The target is a YbgC/FadM family acyl-CoA thioesterase from Phyllobacteriaceae. Its site takes in a stretch of β-strand, neighbouring helical surface and the loops beside them.

Target sequence: MSENADNGKSGGTLIVPLDGAVEDGVHRFTARIYYADTDFSGAVYHARYLELLERGRSDYLRCLGVYHTELAGRDTPLFWVVRRMEIDFRAAARIDDIVIVETRLAELHKARIVMAQTILRDGAPILTASVTAALINDRGRPQRMPREWVALFGGTLS

Starting minibinder: GDFPKFKLKFDFPDGGSFKLFLKFYFFFDKFLRKFFSNFMKYVEKNTNLSPEQMRRLRRFVSRIFHEIFFSLTEAIYEKFKKKDKKFKLLKNS

Computed backbone of the complex, before any changes:
Amino acid sequence: MSENADNGKSGGTLIVPLDGAVEDGVHRFTARIYYADTDFSGAVYHARYLELLERGRSDYLRCLGVYHTELAGRDTPLFWVVRRMEIDFRAAARIDDIVIVETRLAELHKARIVMAQTILRDGAPILTASVTAALINDRGRPQRMPREWVALFGGTLS
Amino acid sequence: GDFPKFKLKFDFPDGGSFKLFLKFYFFFDKFLRKFFSNFMKYVEKNTNLSPEQMRRLRRFVSRIFHEIFFSLTEAIYEKFKKKDKKFKLLKNS
């Protein structure tokens, strides 16, 4: 009777960072396209792209140590709001495509940031976006970013 | 043909109506998708189109969907730009 060989296979589970990662000022996360993401034409639903972009912006901020829940819990609660978005849809993603969502800081201002985002498939951009997010308080008024953030965001400017 | 390229631009300098506009943008995207999906199911059930004819129809309908969606989006965006200014005035009174 043959001895059971230790099967050298590691578990087949690939664990990736939930938040994505920032390298050289660019945040990246990977997403697969599922049937729930596609419309009747087989192309990814327009709103799903915007949800991917929002996830990218939130995870970029999280990787830098800026958390929505921490901001909301402050004595002066703070929130991000999108004030401007420009999107160029260049090609459709389809079922089972793997896309990479890239987010980087393009501009840093006193109470707002401009983020440049790209969705890639096979290394090629299928969508580009420019997003202006303002920091506001609980009365909806613009709020200056904390001083410690200038160094944090400034270190990611390209 | 190929997937048409589209550009969207949204600018709410006062910021008040952007989130509400996005809710309508998402609603219209989903509503029109459902409407045209049901139309395609109806055609599939009630006609004898070949698979190739169905693919051609689906591409044509997709082009029409995108034209309608972007036209409605622009019209609604202009409405919310006006409301954004009015909302700020009413909120301050």
């Amino acid at each position: 009777m043959s001895e059971n060989a230790d099967n050298g296979k590691s578990g087949g589970t690939l664990i990736v960072p939930l938040d994505g990662a920032v390298e050289d000022g660019v945040h990246r996360f990977t997403a697969r396209i599922y049937y729930a993401d596609t419309d009747f034409s087989g192309a990814v639903y327009h709103a799903r792209y915007l949800e991917l972009l929002e996830r990218g912006r939130s995870d970029y901020l999280r990787c830098l140590g800026v958390y929505h829940t921490e901001l909301a819990g402050r004595d002066t609660p703070l929130f991000w709001v999108v004030r401007r978005m420009e999107i160029d849809f260049r090609a459709a993603a389809r079922i089972d495509d793997i896309v990479i969502v890239e987010t980087r800081l393009a501009e840093l201002h006193k109470a707002r940031i401009v983020m440049a985002q790209t969705i890639l498939r096979d290394g090629a951009p299928i969508l580009t976006a420019s997003v202006t997010a303002a920091l506001i308080n609980d009365r909806g008024r613009p709020q200056r970013m904390p001083r410690e953030w200038v160094a944090l965001f400034g270190g990611t400017l390209s | 043909g190929d997937f048409p390229k589209f550009k969207l631009k949204f600018d709410f300098p006062d910021g008040g109506s952007f989130k509400l506009f996005l809710k309508f943008y998402f609603f219209f995207d989903k509503f029109l998708r459902k409407f045209f999906s049901n139309f395609m199911k109806y055609v599939e059930k009630n006609t004898n189109l070949s698979p190739e004819q169905m693919r051609r129809l689906r591409r044509f309908v997709s082009r029409i969907f995108h034209e309608i969606f972007f036209s409605l989006t622009e019209a609604i965006y202009e409405k919310f730009k006006k409301k954004d200014k009015k909302f700020k005035l009413l909120k301050n009174s």

Every complex here is a model, and every binding outcome is a prediction drawn from one, not a measurement. Mutations are always in the binder, and the residues they contact are the target's.

The first variant has serine in place of Phe18 and threonine in place of Val61. Neither old residue has assignable contacts, since the starting binder finds no reliable placement. The variant scores far above the start and becomes the working design. Ser18 hydrogen-bonds to the backbone of target Val82, and Thr61 rests against Phe40. Either or both may help settle the binder.

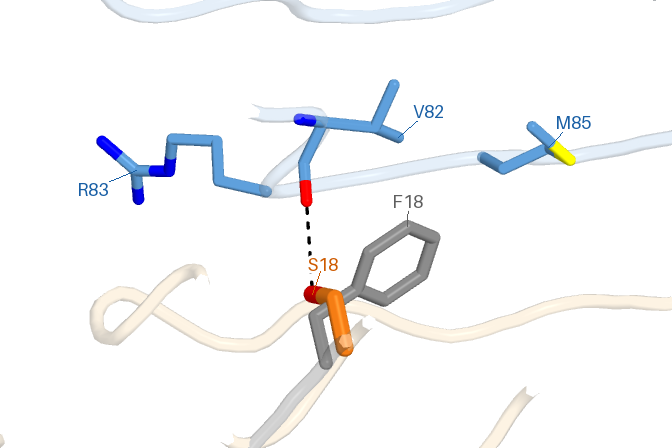
Serine in place of Phe18 near target Val82, Arg83 and Met85, with the old side chain gray, the new one orange and target residues blue. Each close-up shows one of several predicted models, with close polar atoms joined by dashes; the discussion ignores those that don't recur across predictions.

Next come lysine in place of Phe6, which packs against target His46 and Phe89, and tyrosine in place of Phe65, which has no consistent contact. Predicted affinity is about the same, so neither is kept. Lys6 loses the packing but retains a backbone hydrogen bond to Phe89, while Tyr65 only grazes the target. The backbone may matter more than the side chain at position 6.

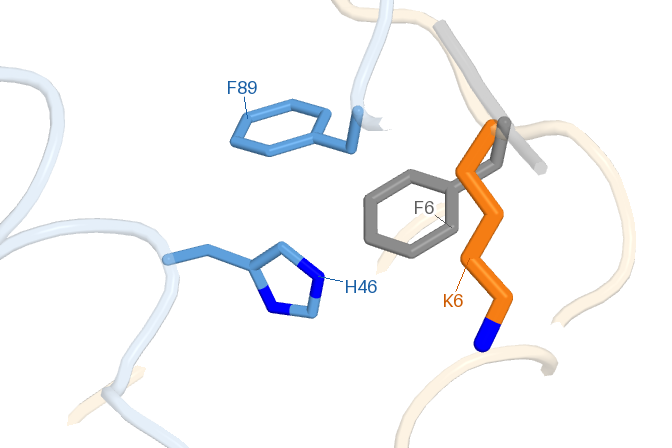
Lysine in place of Phe6, with target His46 and Phe89.

Another variant puts tyrosine in place of Lys5, normally clear of the target, and valine in place of Lys9, which lies against target Glu86. It ranks lower and is dropped. Tyr5 gains a hydrogen bond to Asp88, and Val9 still touches Glu86. Removing two positive charges near these acidic residues may outweigh the added contact.

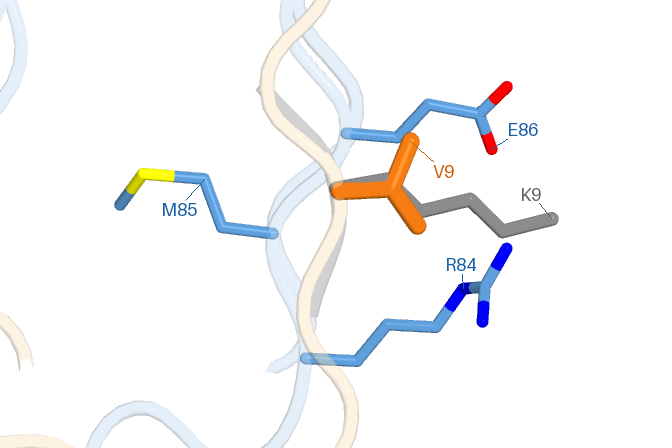
Valine in place of Lys9, with target Arg84, Met85 and Glu86.

Three mutations then arrive together: tyrosine in place of Phe3, proline in place of Ser18 and tyrosine in place of Arg58. The old residues touch target Ala91 and Ala92, the Val82 backbone, and Phe40 and Ser41, respectively. The predicted effect is strongly negative, and all are discarded. No dependable pose remains. Proline is a plausible culprit, lacking both serine's hydroxyl and a backbone NH, but it is not tested alone.

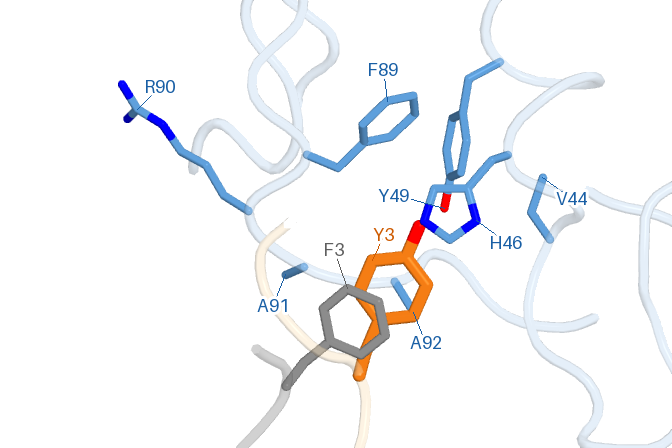
Tyrosine in place of Phe3, with target residues including Phe89, Arg90, Ala91 and Ala92.

Tyrosine in place of Phe12, whose backbone pairs with target Arg83, comes with leucine in place of Lys30, which brushes Tyr45. This variant scores far below the working design and is set aside. The binder has no clear placement, and the old contacts do not explain why.

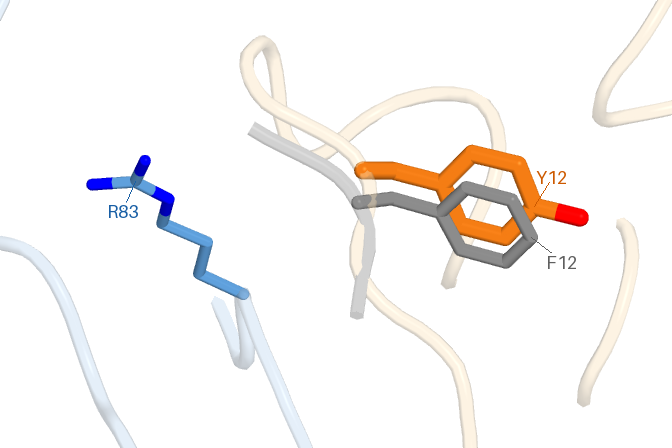
Tyrosine in place of Phe12, with target Arg83.

On the binder's strand, arginine goes in place of Leu8 and methionine in place of Phe10. Leu8 packs against target Leu50 and Ile87, and Phe10 spans Val82 through Met85. The modelled interaction gets weaker, so both old residues stay. The backbone hydrogen bonds survive, but Arg8 loses the packing and Met10 reaches only Met85. Strand pairing probably needs hydrophobic side chains to support it.

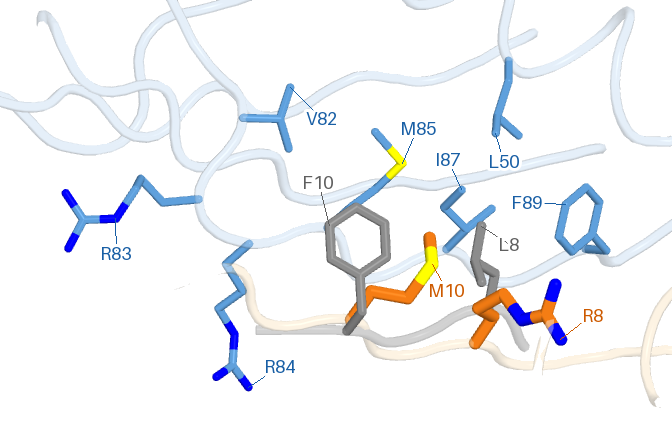
Arginine in place of Leu8 and methionine in place of Phe10, with target Leu50, Val82 to Met85, Ile87 and Phe89.

The next variant has alanine in place of Gly15, which skims target Val81 and Val82, and arginine in place of His66, which skims His46. It ranks far lower and is not kept. The model cannot place it with confidence. The binder's loop may need glycine's flexibility, or arginine may fit poorly beside His46.

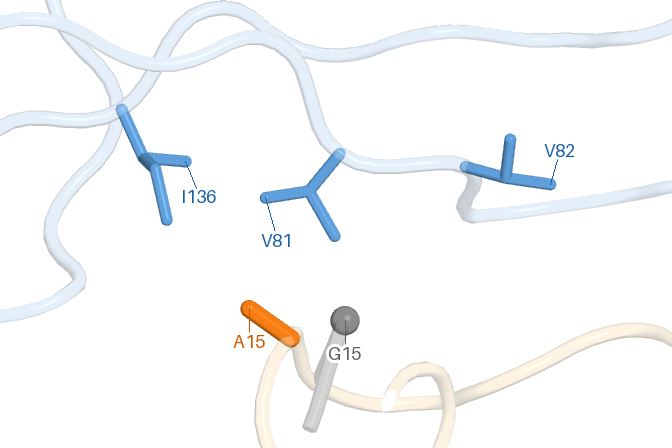
Alanine in place of Gly15, with target Val81, Val82 and Ile136.

Lysine in place of Phe6 and tyrosine in place of Phe65 return, now with arginine in place of Ser62, which hydrogen-bonds to target Ser41. Predicted affinity increases, and all three enter the working design. Arg62 keeps that bond, forms a salt bridge with Asp39 and lies along Phe40, Ser41 and Ala43. Tyr65 now packs against Asp39, Phe40 and His46. Since the other two mutations were neutral as a pair, arginine makes the difference in this background, probably by bringing reach and positive charge to an acidic spot.

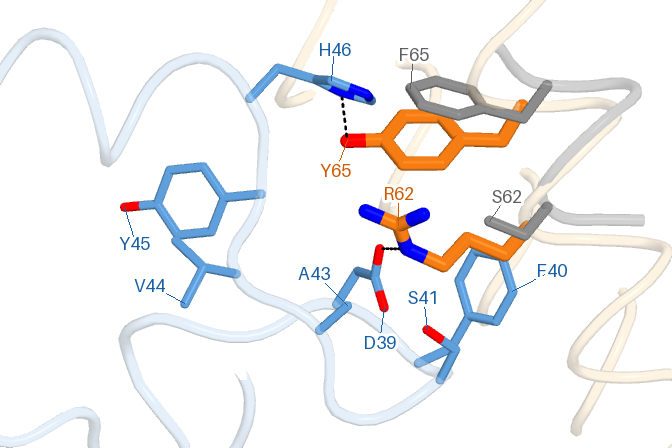
Arginine in place of Ser62 and tyrosine in place of Phe65, with target Asp39, Phe40, Ser41, Ala43 and His46.

Then come glutamate in place of Asp29 and tyrosine in place of Phe69. Asp29 touches target Tyr45 through Ala47, with hydrogen bonds to their stretch of backbone, and Phe69 leans on His46. The variant ranks higher, and both mutations are carried forward. Glu29 only packs against Ala47, and Tyr69 still meets His46, so the contacts do not account for the gain.

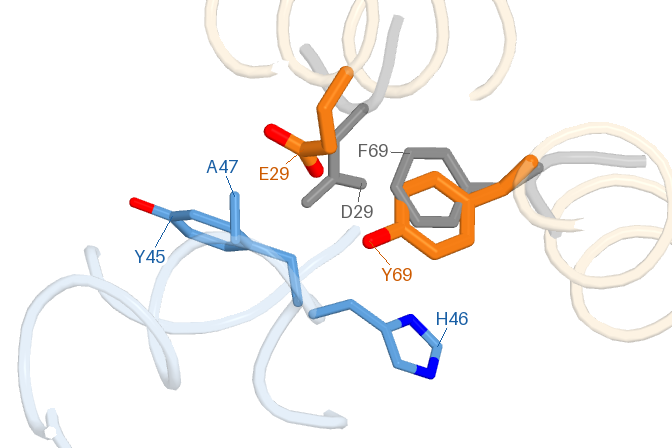
Glutamate in place of Asp29 and tyrosine in place of Phe69, with target Tyr45, His46 and Ala47.

A further variant has glutamine in place of Leu8, tyrosine in place of Phe10 and valine in place of Phe26. Between them, the old residues cover target Ala47, Leu50, Glu51, Val82, Arg84, Met85 and Ile87. Predicted affinity decreases sharply, and the variant is dropped. Gln8 shifts to Phe89, Tyr10 keeps only its backbone bond, and neither Gln8 nor Val26 reaches Leu50. More polar or smaller side chains likely leave this hydrophobic patch poorly covered.

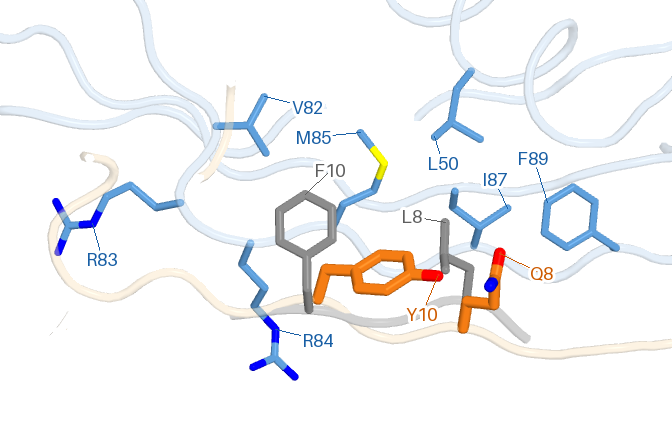
Glutamine in place of Leu8 and tyrosine in place of Phe10, with target Leu50, Val82 to Met85, Ile87 and Phe89.

Glutamate in place of Asp11, which forms a salt bridge with target Arg84, is paired with aspartate in place of Ser37, which just reaches Phe40. The variant scores level with the working design, which stands. Glu11 touches Arg84 without the salt bridge, while Asp37 hydrogen-bonds to the Phe40 backbone. These changes may cancel, or both may be minor.

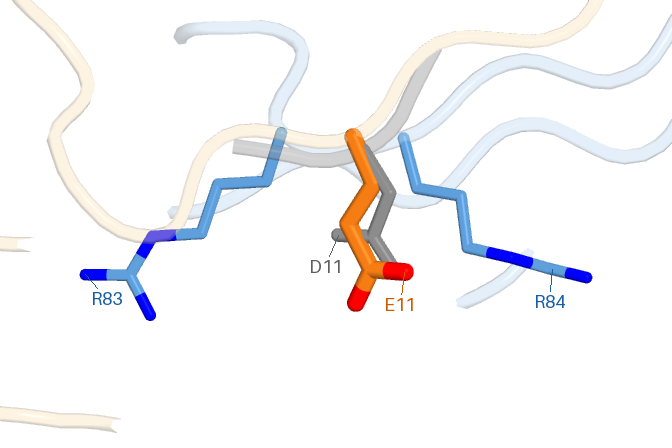
Glutamate in place of Asp11, with target Arg83 and Arg84.

Glutamate in place of Asp11 appears again, with methionine in place of Arg58, which lies against target Phe40 and Ser41. The predicted effect is neutral, and neither is adopted. Met58 preserves both contacts, suggesting that this position contributes through its long chain more than its charge. The Arg84 salt bridge again goes missing at no evident cost.

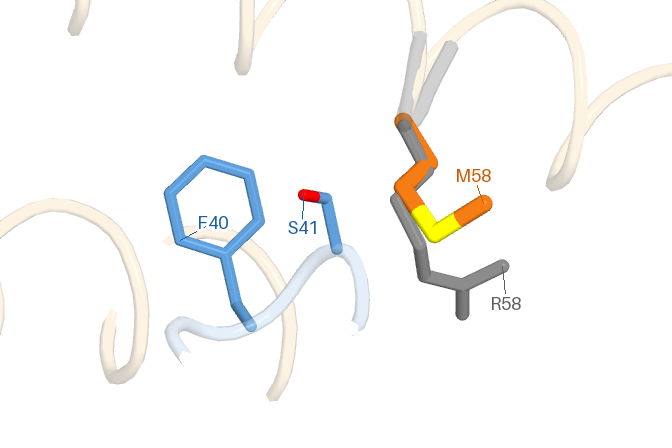
Methionine in place of Arg58, with target Phe40 and Ser41.

Next are alanine in place of Lys6, arginine in place of Lys9 and phenylalanine in place of Tyr25. Lys6 pairs with the target's Phe89 backbone, Lys9 touches Glu86 close to Arg84, and Tyr25 covers Ala47 and Leu50. The modelled interaction gets weaker, so the working design is unchanged. The new residues keep essentially the same partners, leaving the decline unexplained.

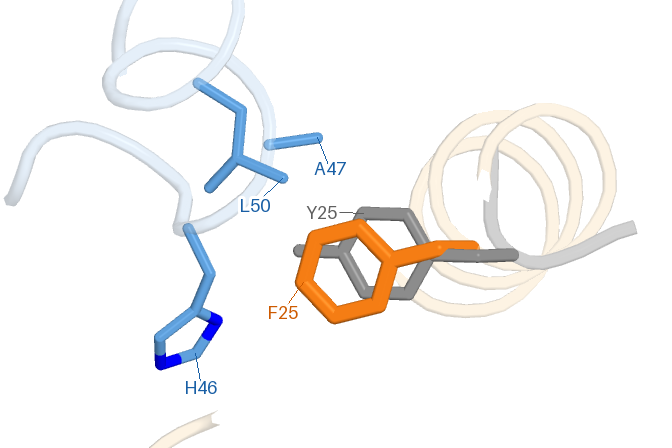
Phenylalanine in place of Tyr25, with target His46, Ala47 and Leu50.

Leucine in place of Phe28, which makes no lasting target contact, is combined with methionine in place of His66, which packs against target His46. The variant scores above the working design and replaces it. Leu28 stays off the interface, Met66 keeps the His46 contact, and binder Glu29 now hydrogen-bonds to His46. A flexible, uncharged side chain may fit well at position 66, though Leu28 could also act through the binder's fold.

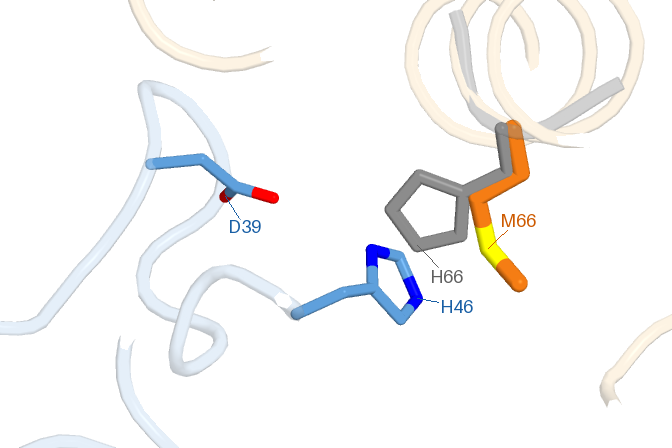
Methionine in place of His66, with target Asp39 and His46.

Another variant has serine in place of Asp11, leucine in place of Tyr65 and glutamine in place of Tyr69. The old residues touch target Arg84, Asp39 and Phe40, and His46, respectively. It ranks lower and is discarded. Ser11 still meets Arg84, but Leu65 loses Asp39 and Gln69 hardly reaches His46. Binder Leu8 and Tyr25 also leave Leu50, so the two aromatic rings may help seat the wider interface.

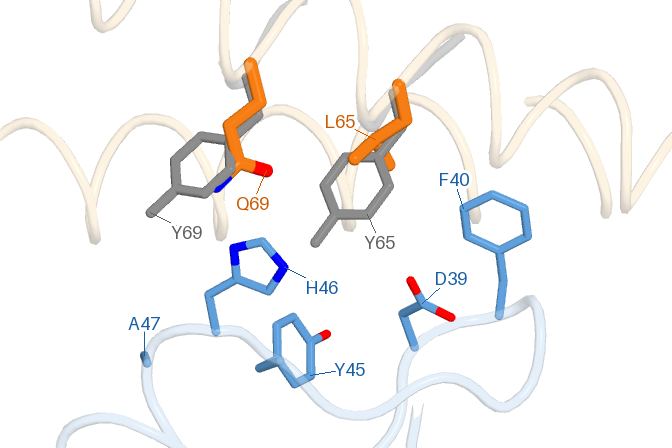
Leucine in place of Tyr65 and glutamine in place of Tyr69, with target Asp39, Phe40, Tyr45, His46 and Ala47.

The best design overall carries Lys6, Ser18, Leu28, Glu29, Thr61, Arg62, Tyr65, Met66 and Tyr69. It ranks far above the start, with a confidently predicted interface.

Final sequence: GDFPKKKLKFDFPDGGSSKLFLKFYFFLEKFLRKFFSNFMKYVEKNTNLSPEQMRRLRRFTRRIYMEIYFSLTEAIYEKFKKKDKKFKLLKNS

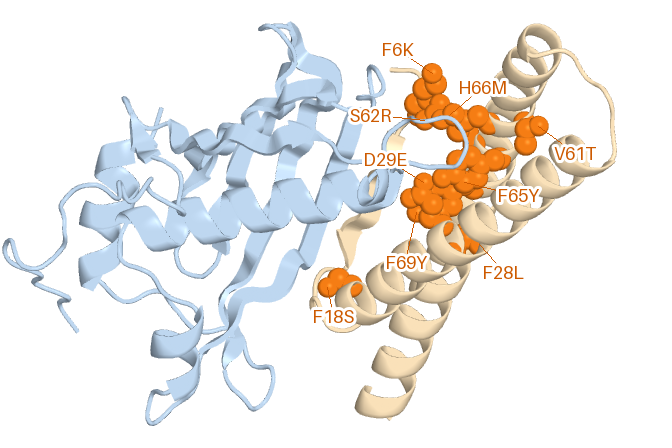
The final complex, with the target pale blue, the binder pale orange and side chains that differ from the start as orange spheres.

The predictions favor a binder that pairs its backbone with the target's strand, using positions 6, 8, 10 and 12 against target Phe89, Ile87, Met85 and Arg83. Hydrophobic binder residues Leu8, Phe10 and Phe26, along with Tyr25, cover the surface around target Leu50 and Val82. Binder lysines 7 and 9 face target Glu86, and the small, polar Ser18 bonds to the Val82 backbone.

At the target's Asp39 to Ser41 loop, the models favor arginine at binder position 62, with Thr61, Tyr65 and a long side chain at 58 around target Phe40. Target His46 is flanked by hydrogen-bonding Glu29 and by the binder's Met66, Tyr69 and Phe70.

The clearest thing to avoid is polar or smaller replacements at binder positions 8, 10 and 26. Removing the rings at 65 and 69 also looks unfavorable, and Tyr12, Ala15, Pro18 and Arg66 each appear in variants that lose their pose. All of these come in combinations, so their individual costs remain uncertain.